A binder at this site had to satisfy the exposed backbone of a strand edge while accommodating a mixed surface, where acidic side chains lay beside leucines and aromatic rings. The target was an integral membrane protein from Streptomyces, possibly just one domain of it, and the starting design was a 64-residue minibinder. All structures and binding outcomes here came from computational prediction, and none was measured experimentally.

Target sequence: MPAPGAEYAEELAYVYDAVAEGDTVRVTVEPLRTVRGGATPTGEVHTLTLPRGTPVEARRLSGGNPADLRLDELLDRLAAGRKWAFAIDYDGEGRVHSLREAYWLGD

Starting design: PRVVNIIPDLEDGRTVYHIFIESDSGRLFVLSTYDKRLVDKLRRGDAEAIEAVIRLMIQILRDN

Predicted complex (target, then binder):
């Protein structure tokens, strides 16, 4: 969790698809926006390129608290046709530092 | 940018607050914190608290 002065603002987006390309994974994302206090997709789909070691945190299918998820496991879940909402931490140069499931948004 | 909502949740037996921030372009961001004092100030509309969280969002988002 954040220390003083280290708190994070993360962009909310759906993640749809992922393709492994050697040492990187290209993911398809759609940023969210607010409508009447709820989160709604923007319609602006684009791709992000992630190192395969990018930390991913997600809630297990059995429930419970979020835990580390291997990027390969994320690929498998996305291949099953589910989209997932994530909070995306960017590193100030527009590269993705980490993904964590925004399970509190529902679905 | 503006603070549009604050939702409490429970993580590992601790209350975490998800502060929702809307950018000027309408994109949605979240700042997650355990800091109840900050949340109380935000709920009261404390200008310094609001400015502080917006500054954190802008600092992290810095254009590429």

In the starting model, the binder's third strand ran along the target, with Leu28 and Val30 making backbone hydrogen bonds. Binder Phe20 lay against target Leu12, Trp104 and Leu105, with polar contacts around the margins. Each variant carried substitutions in the binder and was compared with the incumbent, the best design up to that point.

E22G+L28H+L31E was predicted to weaken binding greatly, and gave no reliable pose. Binder Leu28 had hydrogen-bonded through its backbone to target Leu12 and Leu32 while packing against Leu12, Arg33 and Ala39. Binder Glu22 had rested on target Thr34, and binder Leu31 on target Tyr8. Polar replacements for the leucines and a flexible glycine within a strand could each have contributed.

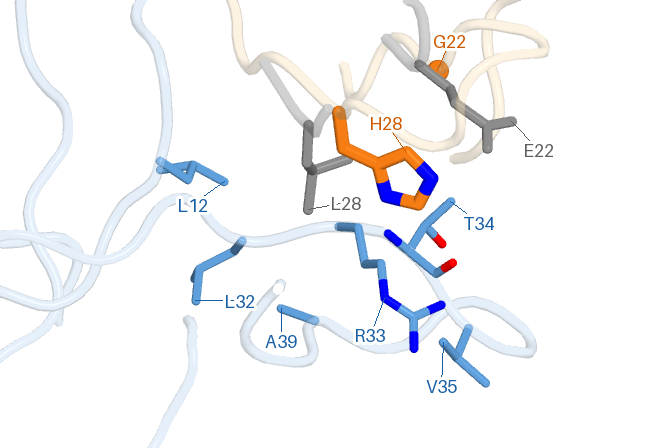
L28H and E22G overlaid on the earlier pose near target Leu12, Leu32, Arg33 and Thr34, with old side chains gray, new ones orange and target residues blue. Each close-up shows one of several predicted models, with close polar atoms joined by dashes; some don't hold up in repeat predictions, and the text doesn't count them.

R27M+I60Y brought a large predicted loss, with no dependable placement of the binder. Methionine could not reproduce the salt bridge from binder Arg27 to target Glu11, and tyrosine may have been too bulky where binder Ile60 had met target Tyr8 and Ala9.

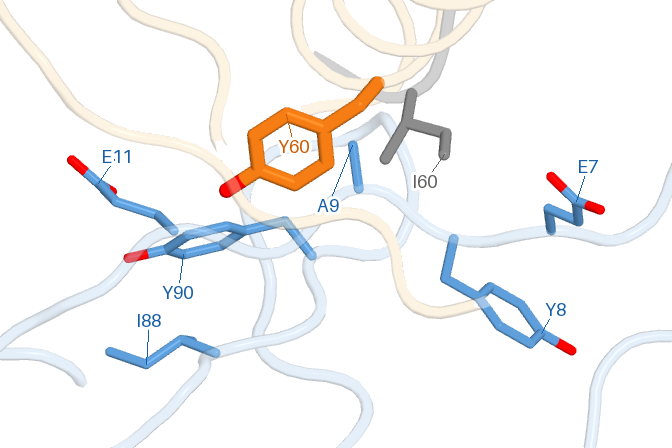
I60Y overlaid on the earlier pose near target Glu7, Tyr8 and Ala9.

S32T was predicted to weaken binding and left the pose uncertain. Binder Ser32 had hydrogen-bonded to target Arg100. Threonine kept the hydroxyl, so its extra methyl group presumably crowded the site or turned that hydroxyl away.

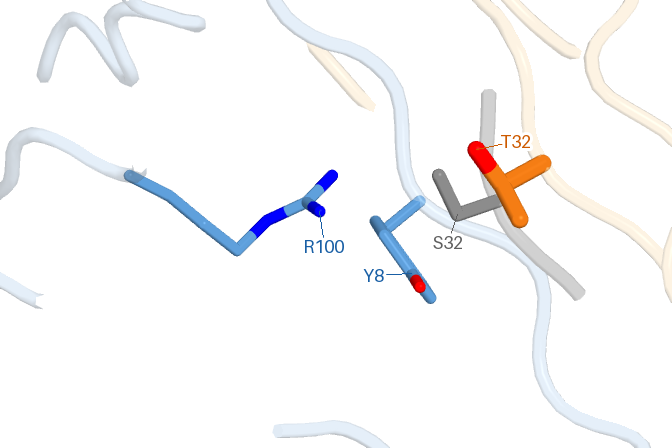
S32T with target Tyr8 and Arg100.

D9R produced a predicted loss, also without a trustworthy pose. Binder Asp9 had hydrogen-bonded to target Tyr103, and exchanging a short acceptor for a long cation probably disrupted that contact in this design.

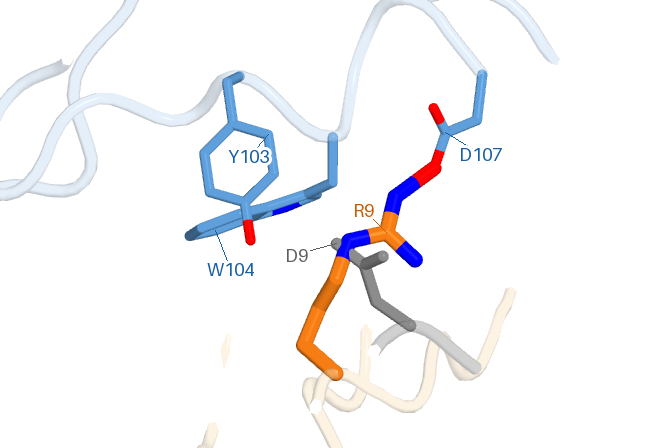
D9R with target Tyr103, Trp104 and Asp107.

V53H was predicted to strengthen binding and became the incumbent. Neither valine nor histidine at this loop position held a steady contact with the target, so the effect was probably indirect. Elsewhere, binder Phe29 gained packing on target Ala9 and binder Leu61 on target Tyr90, while binder Val30 and Ile60 lost packing on target Glu10 and Ala9, respectively.

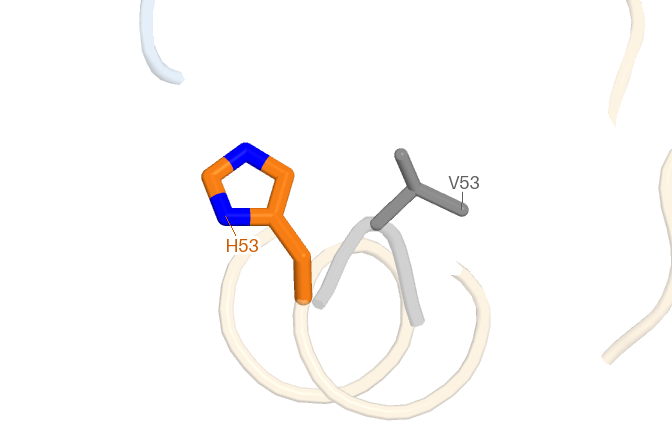
V53H, with no target residue near enough to be drawn.

G26A+Y34R+M57L gave a predicted loss. Binder Arg34 formed a new salt bridge with target Glu7, but Leu57 only grazed target Ala9, whereas Met57 had packed on target Tyr8. Binder Ala26, like the glycine before it, made only glancing contact. The pose shifted, and the recently gained Phe29 and Leu61 contacts disappeared, so the added ion pair apparently did not make up for the lost packing.

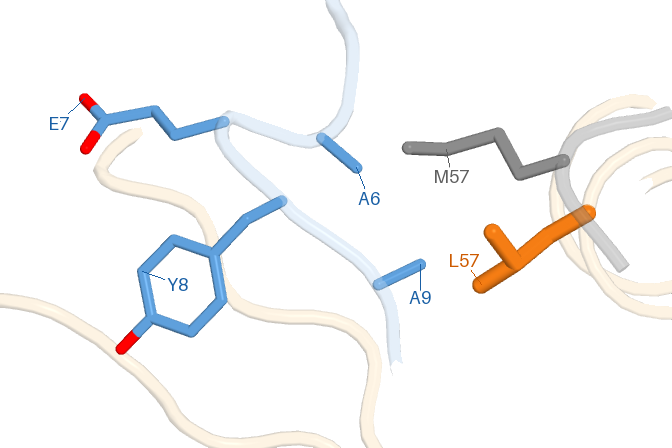
M57L with target Ala6, Glu7, Tyr8 and Ala9.

For I21V+M57W, the prediction was much weaker binding and no settled pose. Binder Ile21 had only brushed target Ala9, so shortening it may have mattered more to the binder's own fold. A rigid indole may also have fitted poorly where flexible Met57 had lain against target Tyr8.

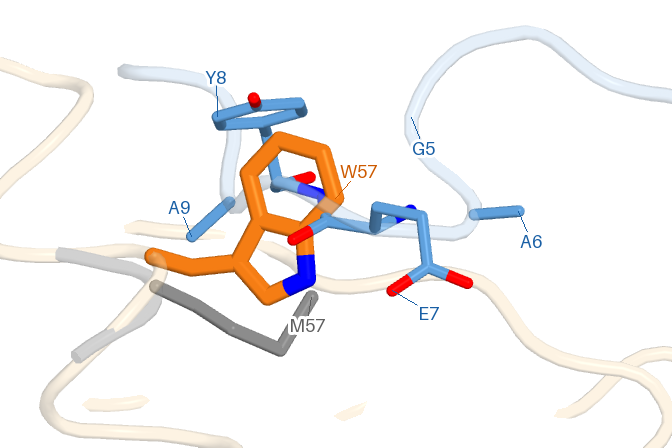
M57W overlaid on the earlier pose near target Glu7, Tyr8 and Ala9.

D9R+L56Y+Q59R yielded a predicted gain and replaced the incumbent. Binder Asp9 was by then only skimming target Tyr103 and Trp104, and Arg9 packed on Trp104, as arginine's flat guanidinium often does on aromatic rings. Binder Tyr56 reached target Tyr8, where Leu56 had no steady contact, while position 59 stayed unengaged. D9R alone had been a predicted loss, so either its companions outweighed it or the aspartate had become cheaper to give up.

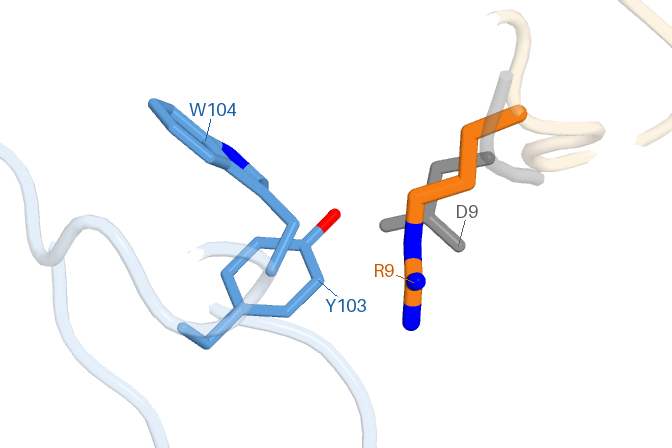
D9R with target Tyr103 and Trp104.

F29V+Y34R+Y56S was predicted to weaken binding sharply, and no credible pose emerged. Binder Phe29 had covered target Ala9, Glu10 and Glu11, binder Tyr34 had packed on target Pro4, and binder Tyr56 on target Tyr8. Removing all these rings probably stripped away too much packing surface, though no single one could be blamed.

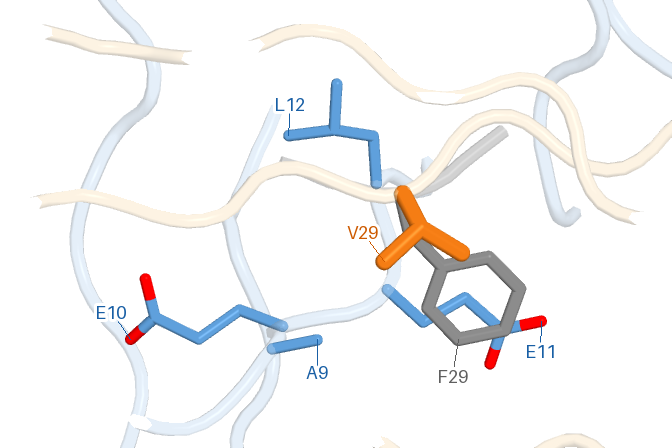
F29V with target Ala9, Glu10, Glu11 and Leu12.

A large predicted loss followed G26S+V30Y+S32M, which could not be placed with confidence. Binder Val30 had fitted against target Leu12 and Trp104, where tyrosine may have lacked room. Methionine removed the binder hydroxyl that had engaged target Arg100, and serine added bulk where binder Gly26 had passed close to target Leu32, Arg33 and Thr34.

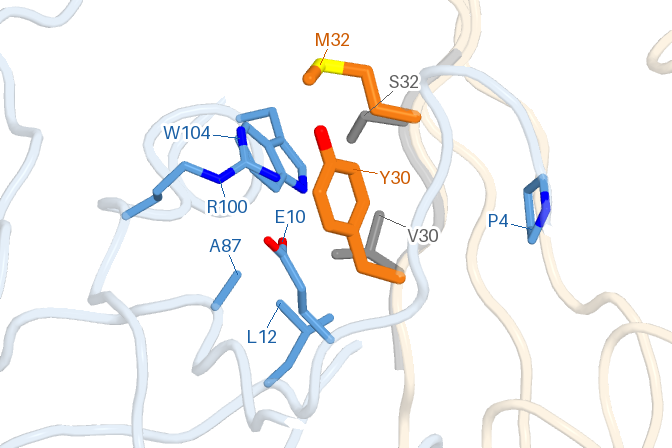
V30Y and S32M with target Glu10, Leu12, Arg100 and Trp104.

R9E+Y34R+M57R left predicted binding essentially unchanged, and the incumbent stayed. Binder Glu9 traded packing on target Trp104 for packing and a hydrogen bond with Tyr103, while Arg34 gave up the contact with target Pro4. Binder Arg57 exchanged methionine's packing on target Tyr8 and Tyr90 for hydrogen bonds to the backbone of Glu7 and Ala9. In the shifted pose, binder Arg59 also reached target Tyr8 and Asp91. The new contacts seemed roughly to balance the old.

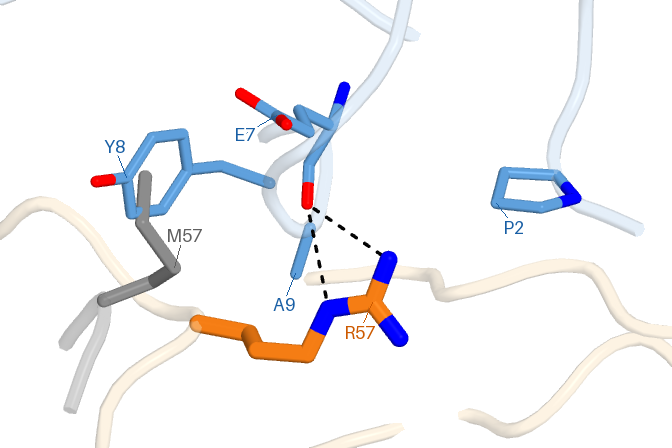
M57R with target Glu7, Tyr8 and Ala9, the old binder overlaid on the new pose.

R2K+R27K+Y34K was predicted to weaken binding. Binder Arg27 had formed salt bridges with target Glu11 and Glu44 and packed on Pro31, whereas Lys27 merely brushed target Leu32. This suggested that arginine's reach and forked head mattered beyond its charge. Binder position 2 remained unengaged, and Lys34 lost the contact with target Pro4. Elsewhere, binder Phe20 came off target Leu12 and binder Leu31 gained packing on target Glu7.

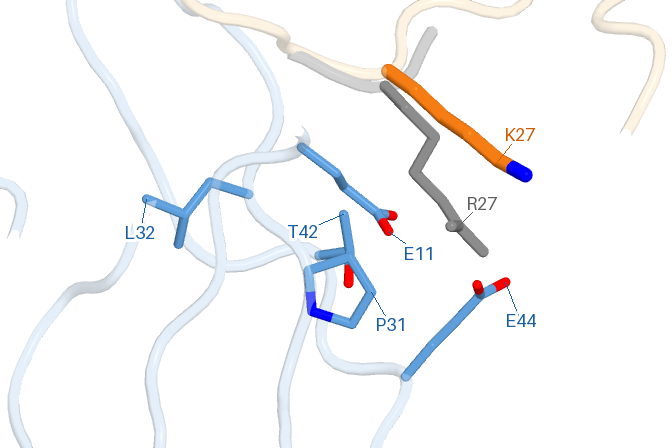
R27K with target Glu11, Pro31, Leu32 and Glu44.

V30P caused a large predicted loss and left no reliable pose. Binder Val30 had paired its backbone with target Glu10 and packed on Leu12 and Trp104. Proline has no amide hydrogen and fits poorly within strands, so it most likely broke the pairing.

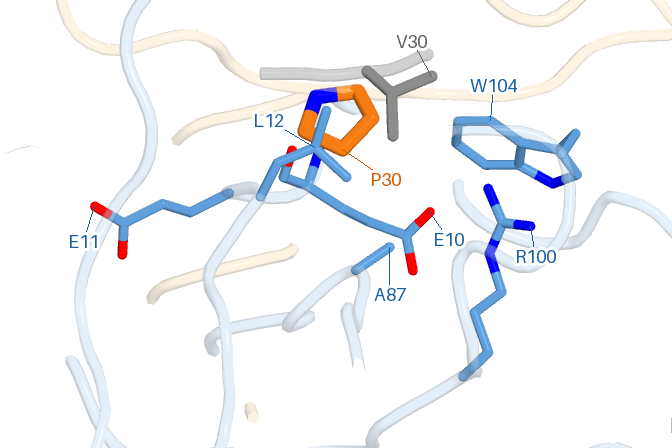
V30P overlaid on the earlier pose near target Glu10, Leu12 and Trp104.

Y34K+I54G was predicted to strengthen binding greatly and became the incumbent. Both substitutions removed contacts, those of binder Tyr34 with target Pro4 and binder Ile54 with target Ala9, and neither new residue engaged steadily. The pose shifted, however. Binder Arg55 now packed on target Tyr8, formed a salt bridge with Asp89 and hydrogen-bonded to the backbone of Tyr90, while binder Leu61 left that tyrosine. Glycine may have freed the neighboring arginine to reach this site, but I54G was never tested alone.

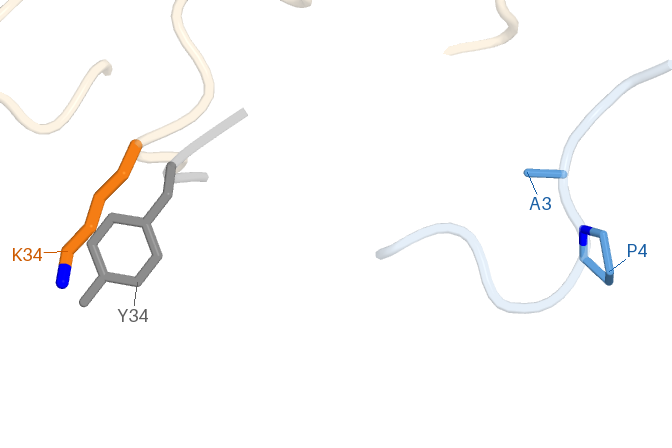
Y34K with target Ala3 and Pro4.

With I21Q+R27A, predicted binding weakened severely and the pose became uncertain. Alanine could not replace binder Arg27's salt bridges to target Glu11 and Glu44 or its packing on Pro31. Binder Ile21 had scarcely met target Ala9, but a polar glutamine there may have unsettled the binder's fold.

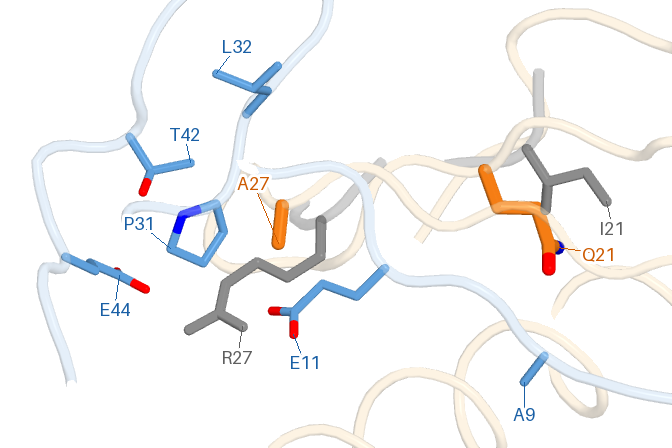
R27A and I21Q with target Ala9, Glu11, Pro31 and Glu44.

L28N+F29S also gave a large predicted loss and no dependable pose. Smaller polar side chains replaced binder Leu28, which had packed on target Leu12, Arg33 and Ala39, and binder Phe29, which had covered target Ala9 through Glu11. Backbone pairing remained chemically possible, so it probably needed the support of that packing.

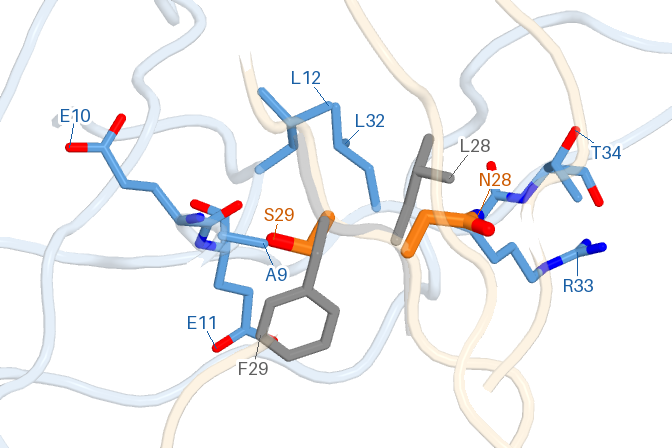
L28N and F29S overlaid on the earlier pose near target Ala9, Glu11, Leu12 and Arg33.

The best design overall carried D9R+Y34K+V53H+I54G+L56Y+Q59R, with a confidently modelled interface and a large predicted gain over the start.

Final design: PRVVNIIPRLEDGRTVYHIFIESDSGRLFVLSTKDKRLVDKLRRGDAEAIEAHGRYMIRILRDN

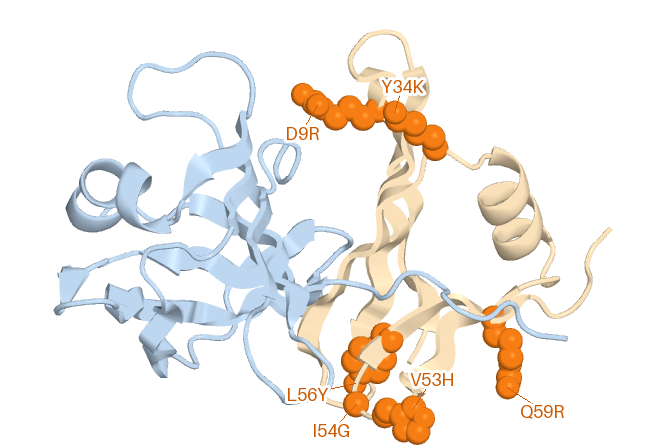
The final complex, with the target pale blue, the binder pale orange and side chains differing from the start as orange spheres.

The predictions favored a binder whose third strand stayed intact, with the backbones of Leu28 and Val30 paired to target Glu10, Leu12 and Leu32. Binder Phe20, Leu28 and Val30 supplied hydrophobic packing around target Leu12 and Trp104, and Phe29 added a broad ring over target Ala9 through Glu11. On either side, the preferred residues were arginine at binder position 27, facing target Glu11 and Glu44, and serine at 32, facing target Arg100.

The best model also placed binder Arg55 against target Tyr8, Asp89 and Tyr90, paired the backbone of binder Tyr56 with target Ala9, and kept binder Met57 on target Tyr8. Binder Arg9 packed on target Tyr103 and Trp104 and formed a salt bridge with Asp107, although position 9 depended on context and position 34 needed no steady contact. The clearest substitutions to avoid were proline at 30 and threonine at 32. On the evidence of combined substitutions, the predictions also disfavored replacing Arg27, putting polar or smaller residues at 28 and 29, and adding bulky rings at 30, 57 or 60.